Scientist: The target is BolA-like protein 3, and the binder is a nanobody, each numbered sequentially along its chain.

Target: TYIFFNVFCNPIELTRNVSTQTEGEVRIAKVLKEKFPLASSLKVVDISGGCGSMYEIHIESKEFKGKRTVQQHQLVNQALQEEIQAMHGLRIFTTIPRN

Starting nanobody: EVQLVESGGGLVQPGGSLRLSCAASGRTDSIYSMAWFRQAPGQEREFVAGILLFGGNTLYADSVRGRFTNSRDNSKNTLYLQMNSLRAEDTAVYYCAASEFYFLKGSSPSEFYDYWGQGTLVTVSS

Backbone model:
């Protein structure tokens, strides 16, 4: 017996979203902008074909200064407390801007 | 780069036990999930056991639940798989896998694991 995670819901979504953000991407980006108002760069990508189950997040913010990478990622996870309830997984890239 | 090296495979009789180890080295500070997969000849690679990011919970495939125990030594960046009550059906190459993803709800398909070991052969035969 296998444990299967079907993290893709609809192949048609790939063609629909070539040029536009999904609702989930927009919502998550809005939350992150509110929680990290000093962020200099923010990118949120649904990598599950539009199902909202797997996301990749890139965020650059001074607010990460002085923190280890795992601590920076925990801040992102905490900011998304409600949103992660619908996610299966998340990949996070954090950077600290150079002045 | 991250390198994963499995060890502990071998030949064992049905009902026997083996303990597999997976040592992670290199830039492991970006690794947030680890798991064991296995592949028998002619079969797809299948999930065996994994460790979830938060809480340290382990998840097992139904076929191994109760017989296999997955554990991690954080100080050594080492993942272990204790395999008890082995059956012929457990014969496979066992792979250690690691991911930069935080898996929030159990396991994910093999395509979301970024790093893989070379595999260690486990043969269960009388």
């Amino acid at each position: 017996t296998y444990i299967f995670f079907n993290v893709f819901c609809n192949p048609i979504e790939l063609t629909r979203n070539v040029s536009t953000q999904t609702e989930g991407e927009v919502r998550i980006a809005k939350v992150l902008k509110e929680k990290f108002p000093l962020a200099s760069s923010l990118k949120v990508v649904d990598i599950s074909g539009g199902c909202g189950s797997m996301y990749e997040i890139h965020i650059e913010s001074k607010e990460f200064k002085g923190k280890r990478t795992v601590q920076q990622h925990q801040l992102v996870n905490q900011a998304l407390q409600e949103e992660i309830q619908a996610m299966h997984g998340l990949r996070i890239f954090t950077t600290i801007p150079r002045n | 780069e991250v390198q994963l090296v499995e060890s502990g495979g071998g030949l064992v009789q049905p009902g026997g036990s083996l303990r597999l180890s997976c040592a992670a080295s290199g830039r492991t500070d970006s690794i947030y999930s680890m798991a064991w997969f296995r592949q028998a000849p002619g079969q797809e690679r299948e999930f065996v056991a994994g460790i979830l990011l938060f809480g340290g919970n382990t998840l097992y495939a139904d076929s191994v639940r109760g017989r296999f125990t997955n554990s991690r030594d954080n100080s050594k960046n080492t993942l272990y798989l204790q395999m008890n009550s082995l059956r012929a059906e457990d014969t496979a190459v066992y792979y250690c896998a690691a991911s930069e993803f935080y898996f929030l709800k159990g396991s994910s398909p093999s395509e979301f694991y970024d790093y893989w070991g070379q595999g260690t052969l486990v043969t269960v035969s009388s």

How does it sit?

Colleague: Structures and outcomes here are all computed, not measured, with each effect judged by comparing predicted interfaces. CDR3 makes most of the contacts. Its Tyr102, Leu104 and Lys105 form backbone hydrogen bonds with the target's Leu90 and His88, while Phe101 lies against the target's Ile47, Met54, Leu90 and Arg91. CDR1 and CDR2 reach a target helix at His73 and Asn77.

Scientist: What about a nanobody mutant with glutamine in place of Tyr32, aspartate in place of Leu104 and serine in place of Asp114?

Colleague: It is expected to be a far weaker binder, with no reliable pose. Tyr32 hydrogen-bonded to the target's His73, Leu104 touched its Ile84 and Gly89, and Asp114 formed a salt bridge with its Arg91. A charge beside Ile84 may be costly, but the three effects can't be separated.

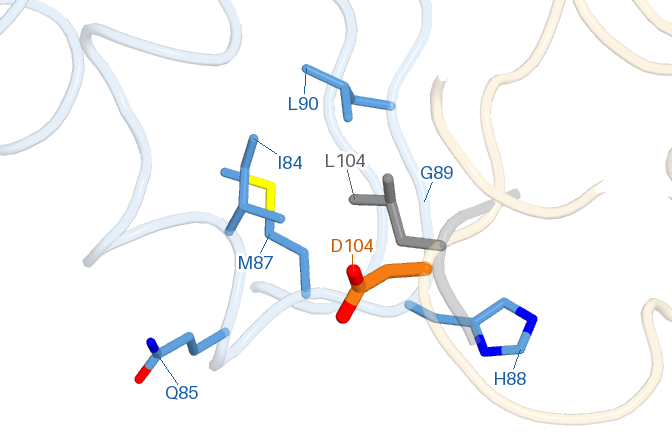
Aspartate in place of Leu104 near the target's Ile84 and Gly89, with the old side chain gray, the new one orange and target residues blue. Only one of the repeated predictions is pictured each time, with dashes for its possible hydrogen bonds; the text counts only contacts that most of the models share.

Scientist: Tryptophan in place of Leu53, glutamate in place of Phe101 and proline in place of Ser108?

Colleague: These are expected to hurt badly, and the model finds no dependable placement. Leu53 had no stable contact, and Ser108 hydrogen-bonded to the target's His88. Glutamate probably suits Phe101's largely hydrophobic patch poorly.

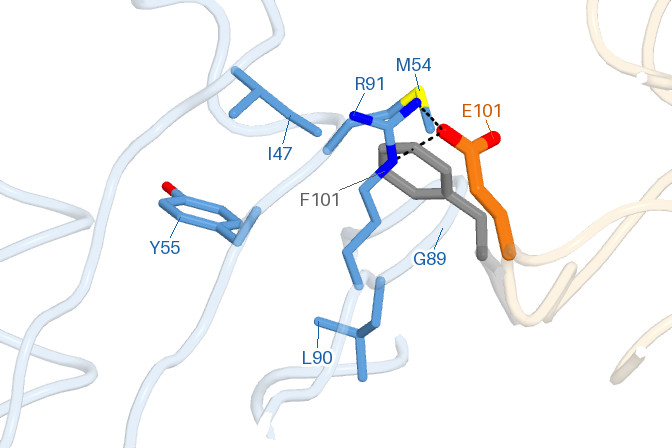
Glutamate in place of Phe101, by the target's Ile47, Met54, Leu90 and Arg91.

Scientist: Aspartate in place of both Tyr32 and Gly55, leucine in place of Phe54 and isoleucine in place of Leu104?

Colleague: The modelled interface improves, and this becomes the best design so far. Asp32 keeps the hydrogen bond to the target's His73. Where Phe54 met the target's Asn77, Leu54 meets His73 and Gln74, bonding to the latter through its backbone. Ile104 adds packing against the target's Met87 and His88, while Asp55 makes no lasting contact. The pose shifts, and Tyr102 leaves the target's His73 and Ile92.

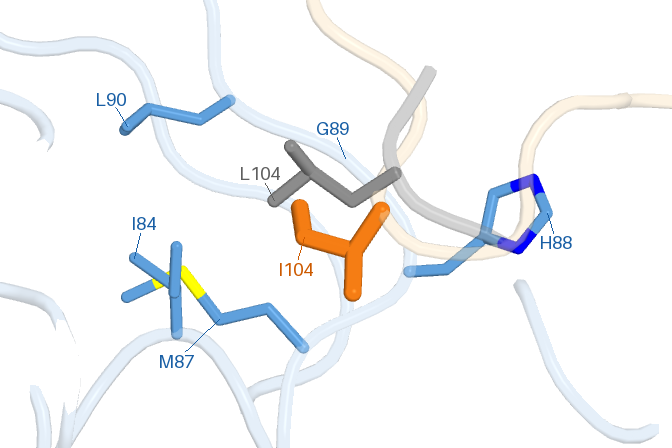
Isoleucine in place of Leu104, among the target's Ile84, Met87, His88 and Gly89.

Scientist: On that design, tryptophan in place of both Leu53 and Lys105, and glutamate in place of Phe101?

Colleague: A much weaker binder is expected, with no trustworthy pose. Lys105 only grazed the target, so losing Phe101's packing is a plausible cause, though the bulky Trp53 also recurs.

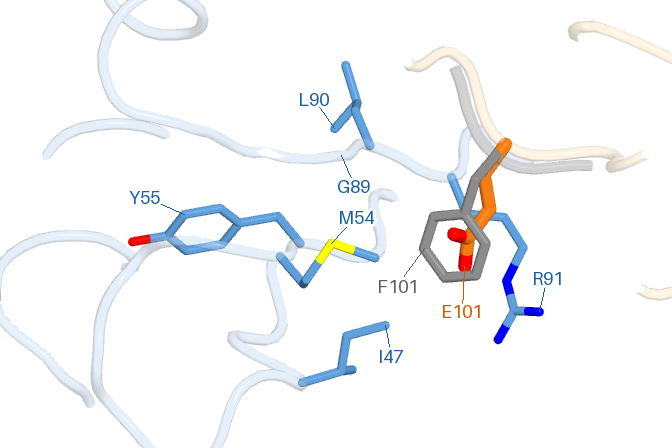
Glutamate in place of Phe101, laid onto the earlier design's pose near the target's Ile47, Met54 and Arg91.

Scientist: Just leucine in place of Ile104?

Colleague: That reversal is expected to hurt, so isoleucine stays. Both touch the same target residues and make the same backbone bond to His88, so the contacts don't explain it. Isoleucine's branching near the backbone may favor an extended shape.

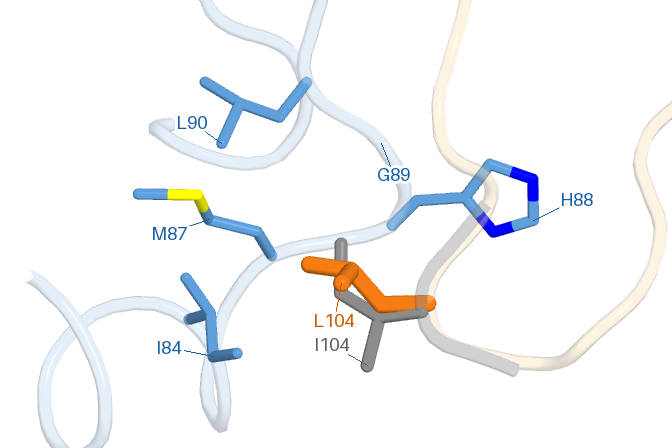
Leucine in place of Ile104, by the target's Ile84, Met87 and His88.

Scientist: Glutamate in place of Asp29, phenylalanine in place of Asp32 and tyrosine in place of Phe112?

Colleague: The modelled interface deteriorates sharply. Glu29 loses the target's Thr69, and Phe32 touches its His73 but cannot supply the side-chain hydrogen bond. Tyr112 keeps the target's Met54 while losing Val7 and Phe8. Any of these losses could matter.

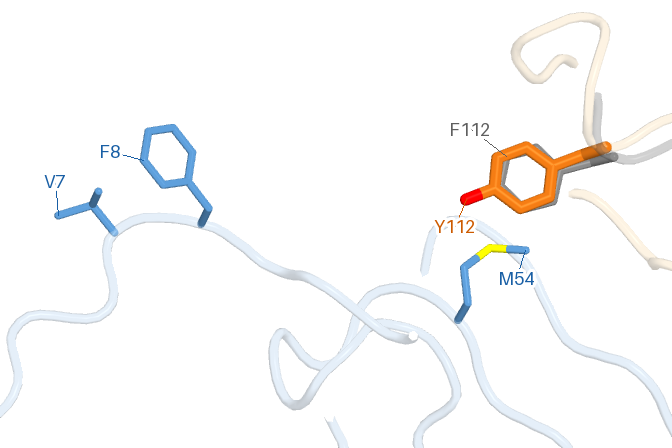
Tyrosine in place of Phe112, near the target's Val7, Phe8 and Met54.

Scientist: Leucine in place of Phe112, alone?

Colleague: This is expected to help, and it is carried forward. Leu112 keeps the target's Val7 and Phe8 but gives up Met54, while the nanobody's Phe103 gains contact with the target's His88. A smaller hydrophobic side chain may let the loop settle better.

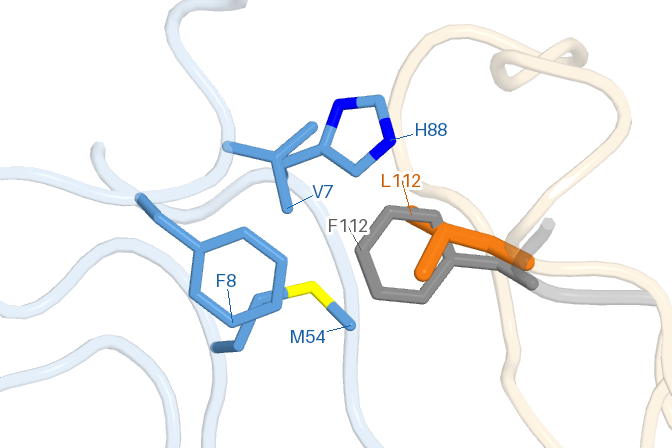
Leucine in place of Phe112, with the target's Val7, Phe8, Met54 and His88.

Scientist: Asparagine in place of Ser30, tyrosine in place of Leu54, valine in place of Phe103 and methionine in place of Glu111?

Colleague: This mutant is expected to be a much weaker binder. Tyr54 keeps only the target's Gln74, losing His73, Asn77 and the backbone bond. Val103 hardly reaches the target's His88, and Asn30 only brushes the helix. Met111 gains the target's Val7, apparently too little compensation.

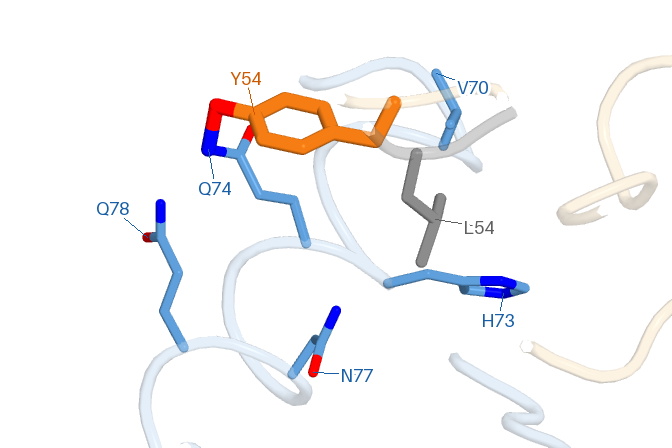
Tyrosine in place of Leu54, by the target's His73, Gln74 and Asn77.

Scientist: Asparagine in place of both Asp29 and Tyr102, arginine in place of Ser30 and threonine in place of Leu112?

Colleague: They are expected to hurt greatly, leaving no credible pose. Asp29, Tyr102 and Leu112 lay against the target's Thr69, Asn77 and Val7 respectively, so several separate footholds change at once.

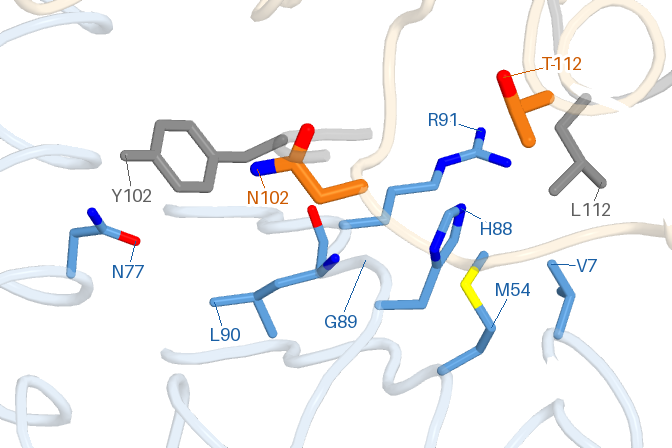
Asparagine in place of Tyr102 and threonine in place of Leu112, laid onto the earlier design's pose near the target's Val7, Asn77 and Leu90.

Scientist: Aspartate in place of both Leu53 and Glu100, and leucine in place of Pro109?

Colleague: The modelled interface deteriorates greatly. Asp100 gains a salt bridge with the target's Arg91, but the pose moves, and Phe103 and Ser108 lose its His88. Asp53 loses a faint touch on the target's Val70, and Leu109 has less contact with Val7 than proline did. One new charge pair doesn't guarantee a better fit.

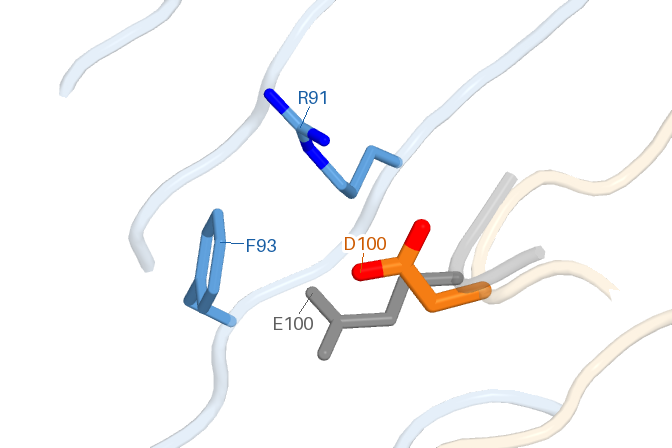
Aspartate in place of Glu100, by the target's Arg91 and Phe93.

Scientist: Proline in place of Ser30, tyrosine in place of Phe101 and threonine in place of Ser107?

Colleague: Expect a far weaker binder. Tyr101 loses the target's Leu90, perhaps because the hydroxyl fits that patch poorly. Pro30 loses a light contact with the target's His73, while Thr107, like serine, just skims His88.

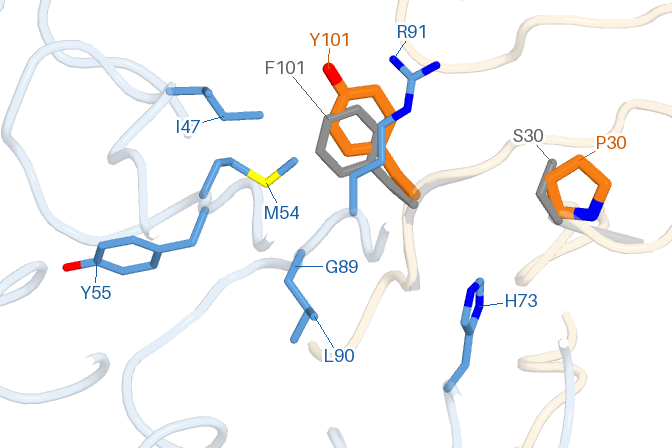
Tyrosine in place of Phe101 and proline in place of Ser30, with the target's Met54, His73 and Leu90.

Scientist: Glutamine in place of Tyr102, tyrosine in place of Phe103 and threonine in place of Pro109?

Colleague: Together they are expected to hurt considerably. Gln102 keeps the backbone pairing but trades packing against the target's Asn77 for a hydrogen bond. Tyr103 loosens from the target's His88, and Thr109 moves from Val7 to Ile3. The lost aromatic packing may be responsible.

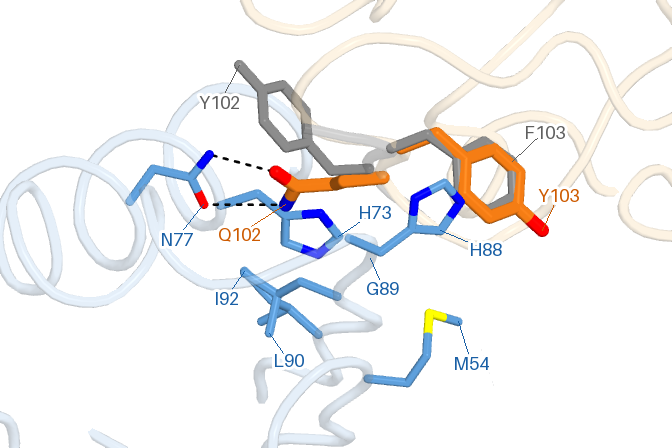
Glutamine in place of Tyr102 and tyrosine in place of Phe103, near the target's Asn77, His88 and Leu90.

Scientist: Asparagine in place of Ser30, valine in place of Pro109 and glutamine in place of Glu111?

Colleague: A stronger binder is expected, and all three are kept. Asn30 hydrogen-bonds to the target's His73, which serine only grazed. Val109 gives up the target's Val7, Gln111 makes no stable contact, and Leu112 trades the target's Phe8 for Met54. The new bond may contribute, though Asn30 also appeared in a much poorer mutant.

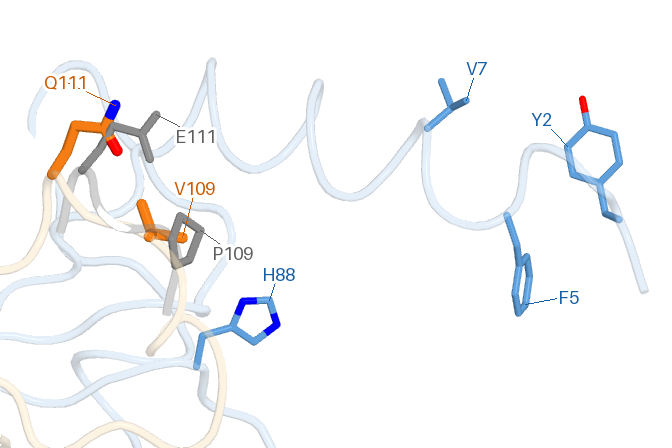
Valine in place of Pro109 and glutamine in place of Glu111, with the target's Phe5, Val7 and His88.

Scientist: Asparagine in place of both Leu52 and Val109, and alanine in place of Ser107?

Colleague: The modelled interface improves, making this the best design so far. Positions 52 and 107 have no consistent contact before or after. Asn109, unlike valine, rests against the target's Asn6 and hydrogen-bonds to it, a pairing of amides that could explain the gain.

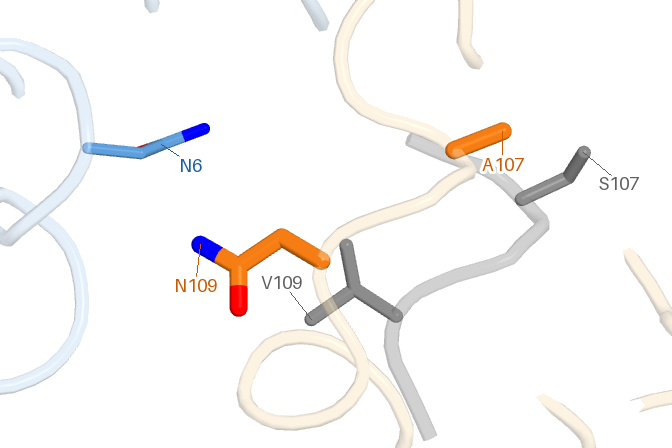
Asparagine in place of Val109 and alanine in place of Ser107, with the target's Asn6.

Scientist: Only lysine in place of Asn109?

Colleague: It is expected to hurt. Lysine lies against the target's Val7 and Phe8 and abandons Asn6, which suggests that the short amide's hydrogen bond is worth more.

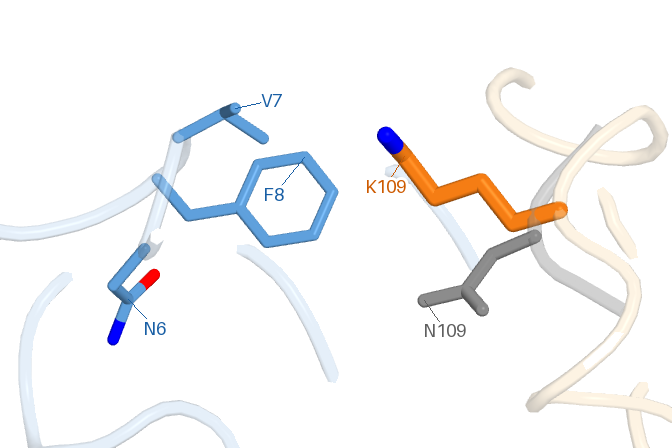
Lysine in place of Asn109, near the target's Asn6, Val7 and Phe8.

Scientist: Asparagine in place of Tyr102, methionine in place of Ile104, glutamate in place of Gly106 and leucine in place of Asn109?

Colleague: The modelled interface deteriorates markedly. Asn102 swaps packing for a hydrogen bond at the target's Asn77, and Leu109 loses its Asn6. Met104 exchanges the target's Met87 for Gly89 and Leu90, and Glu106 reaches its Phe8. The new contacts seem not to offset the losses.

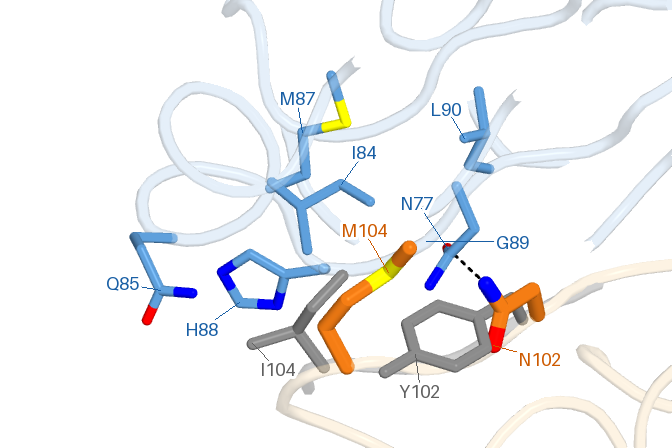
Methionine in place of Ile104 and asparagine in place of Tyr102, by the target's Asn77, Ile84, Met87 and Leu90.

Scientist: Which design is best overall?

Colleague: The mutant that introduced Asn52, Ala107 and Asn109. It is expected to be a far stronger binder than the start, and its interface is confidently predicted.

Final nanobody: EVQLVESGGGLVQPGGSLRLSCAASGRTDNIDSMAWFRQAPGQEREFVAGINLLDGNTLYADSVRGRFTNSRDNSKNTLYLQMNSLRAEDTAVYYCAASEFYFIKGASNSQLYDYWGQGTLVTVSS

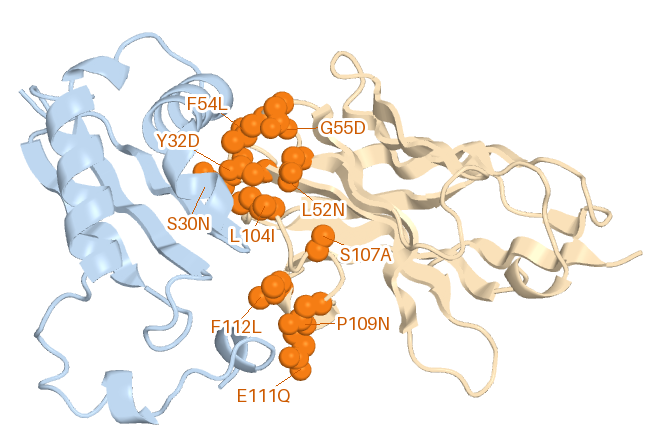
The final complex, with the target pale blue, the nanobody pale orange and side chains that differ from the start as orange spheres.

Scientist: So what does this target want?

Colleague: The predictions favor CDR3 pairing its backbone with the target's His88 and Leu90, supported by hydrophobic side chains: Phe101 against the target's Ile47, Met54 and Leu90, Tyr102 against its Asn77, Ile104 against its Ile84 and Met87, and Leu112 against its Met54. Along the target's helix, they favor Asp29 by Thr69, a hydrogen-bonding Asp32 at His73, and Leu54 spanning His73, Gln74 and Asn77. The target's Asn6 suits a short amide at nanobody position 109.

Single replacements support isoleucine over leucine at 104, leucine over phenylalanine at 112, and asparagine over lysine at 109. More tentatively, since these came in combinations, the predictions favor avoiding charge at 101 or 104, tyrosine at 54 or 101, and amides in place of the ring at 102.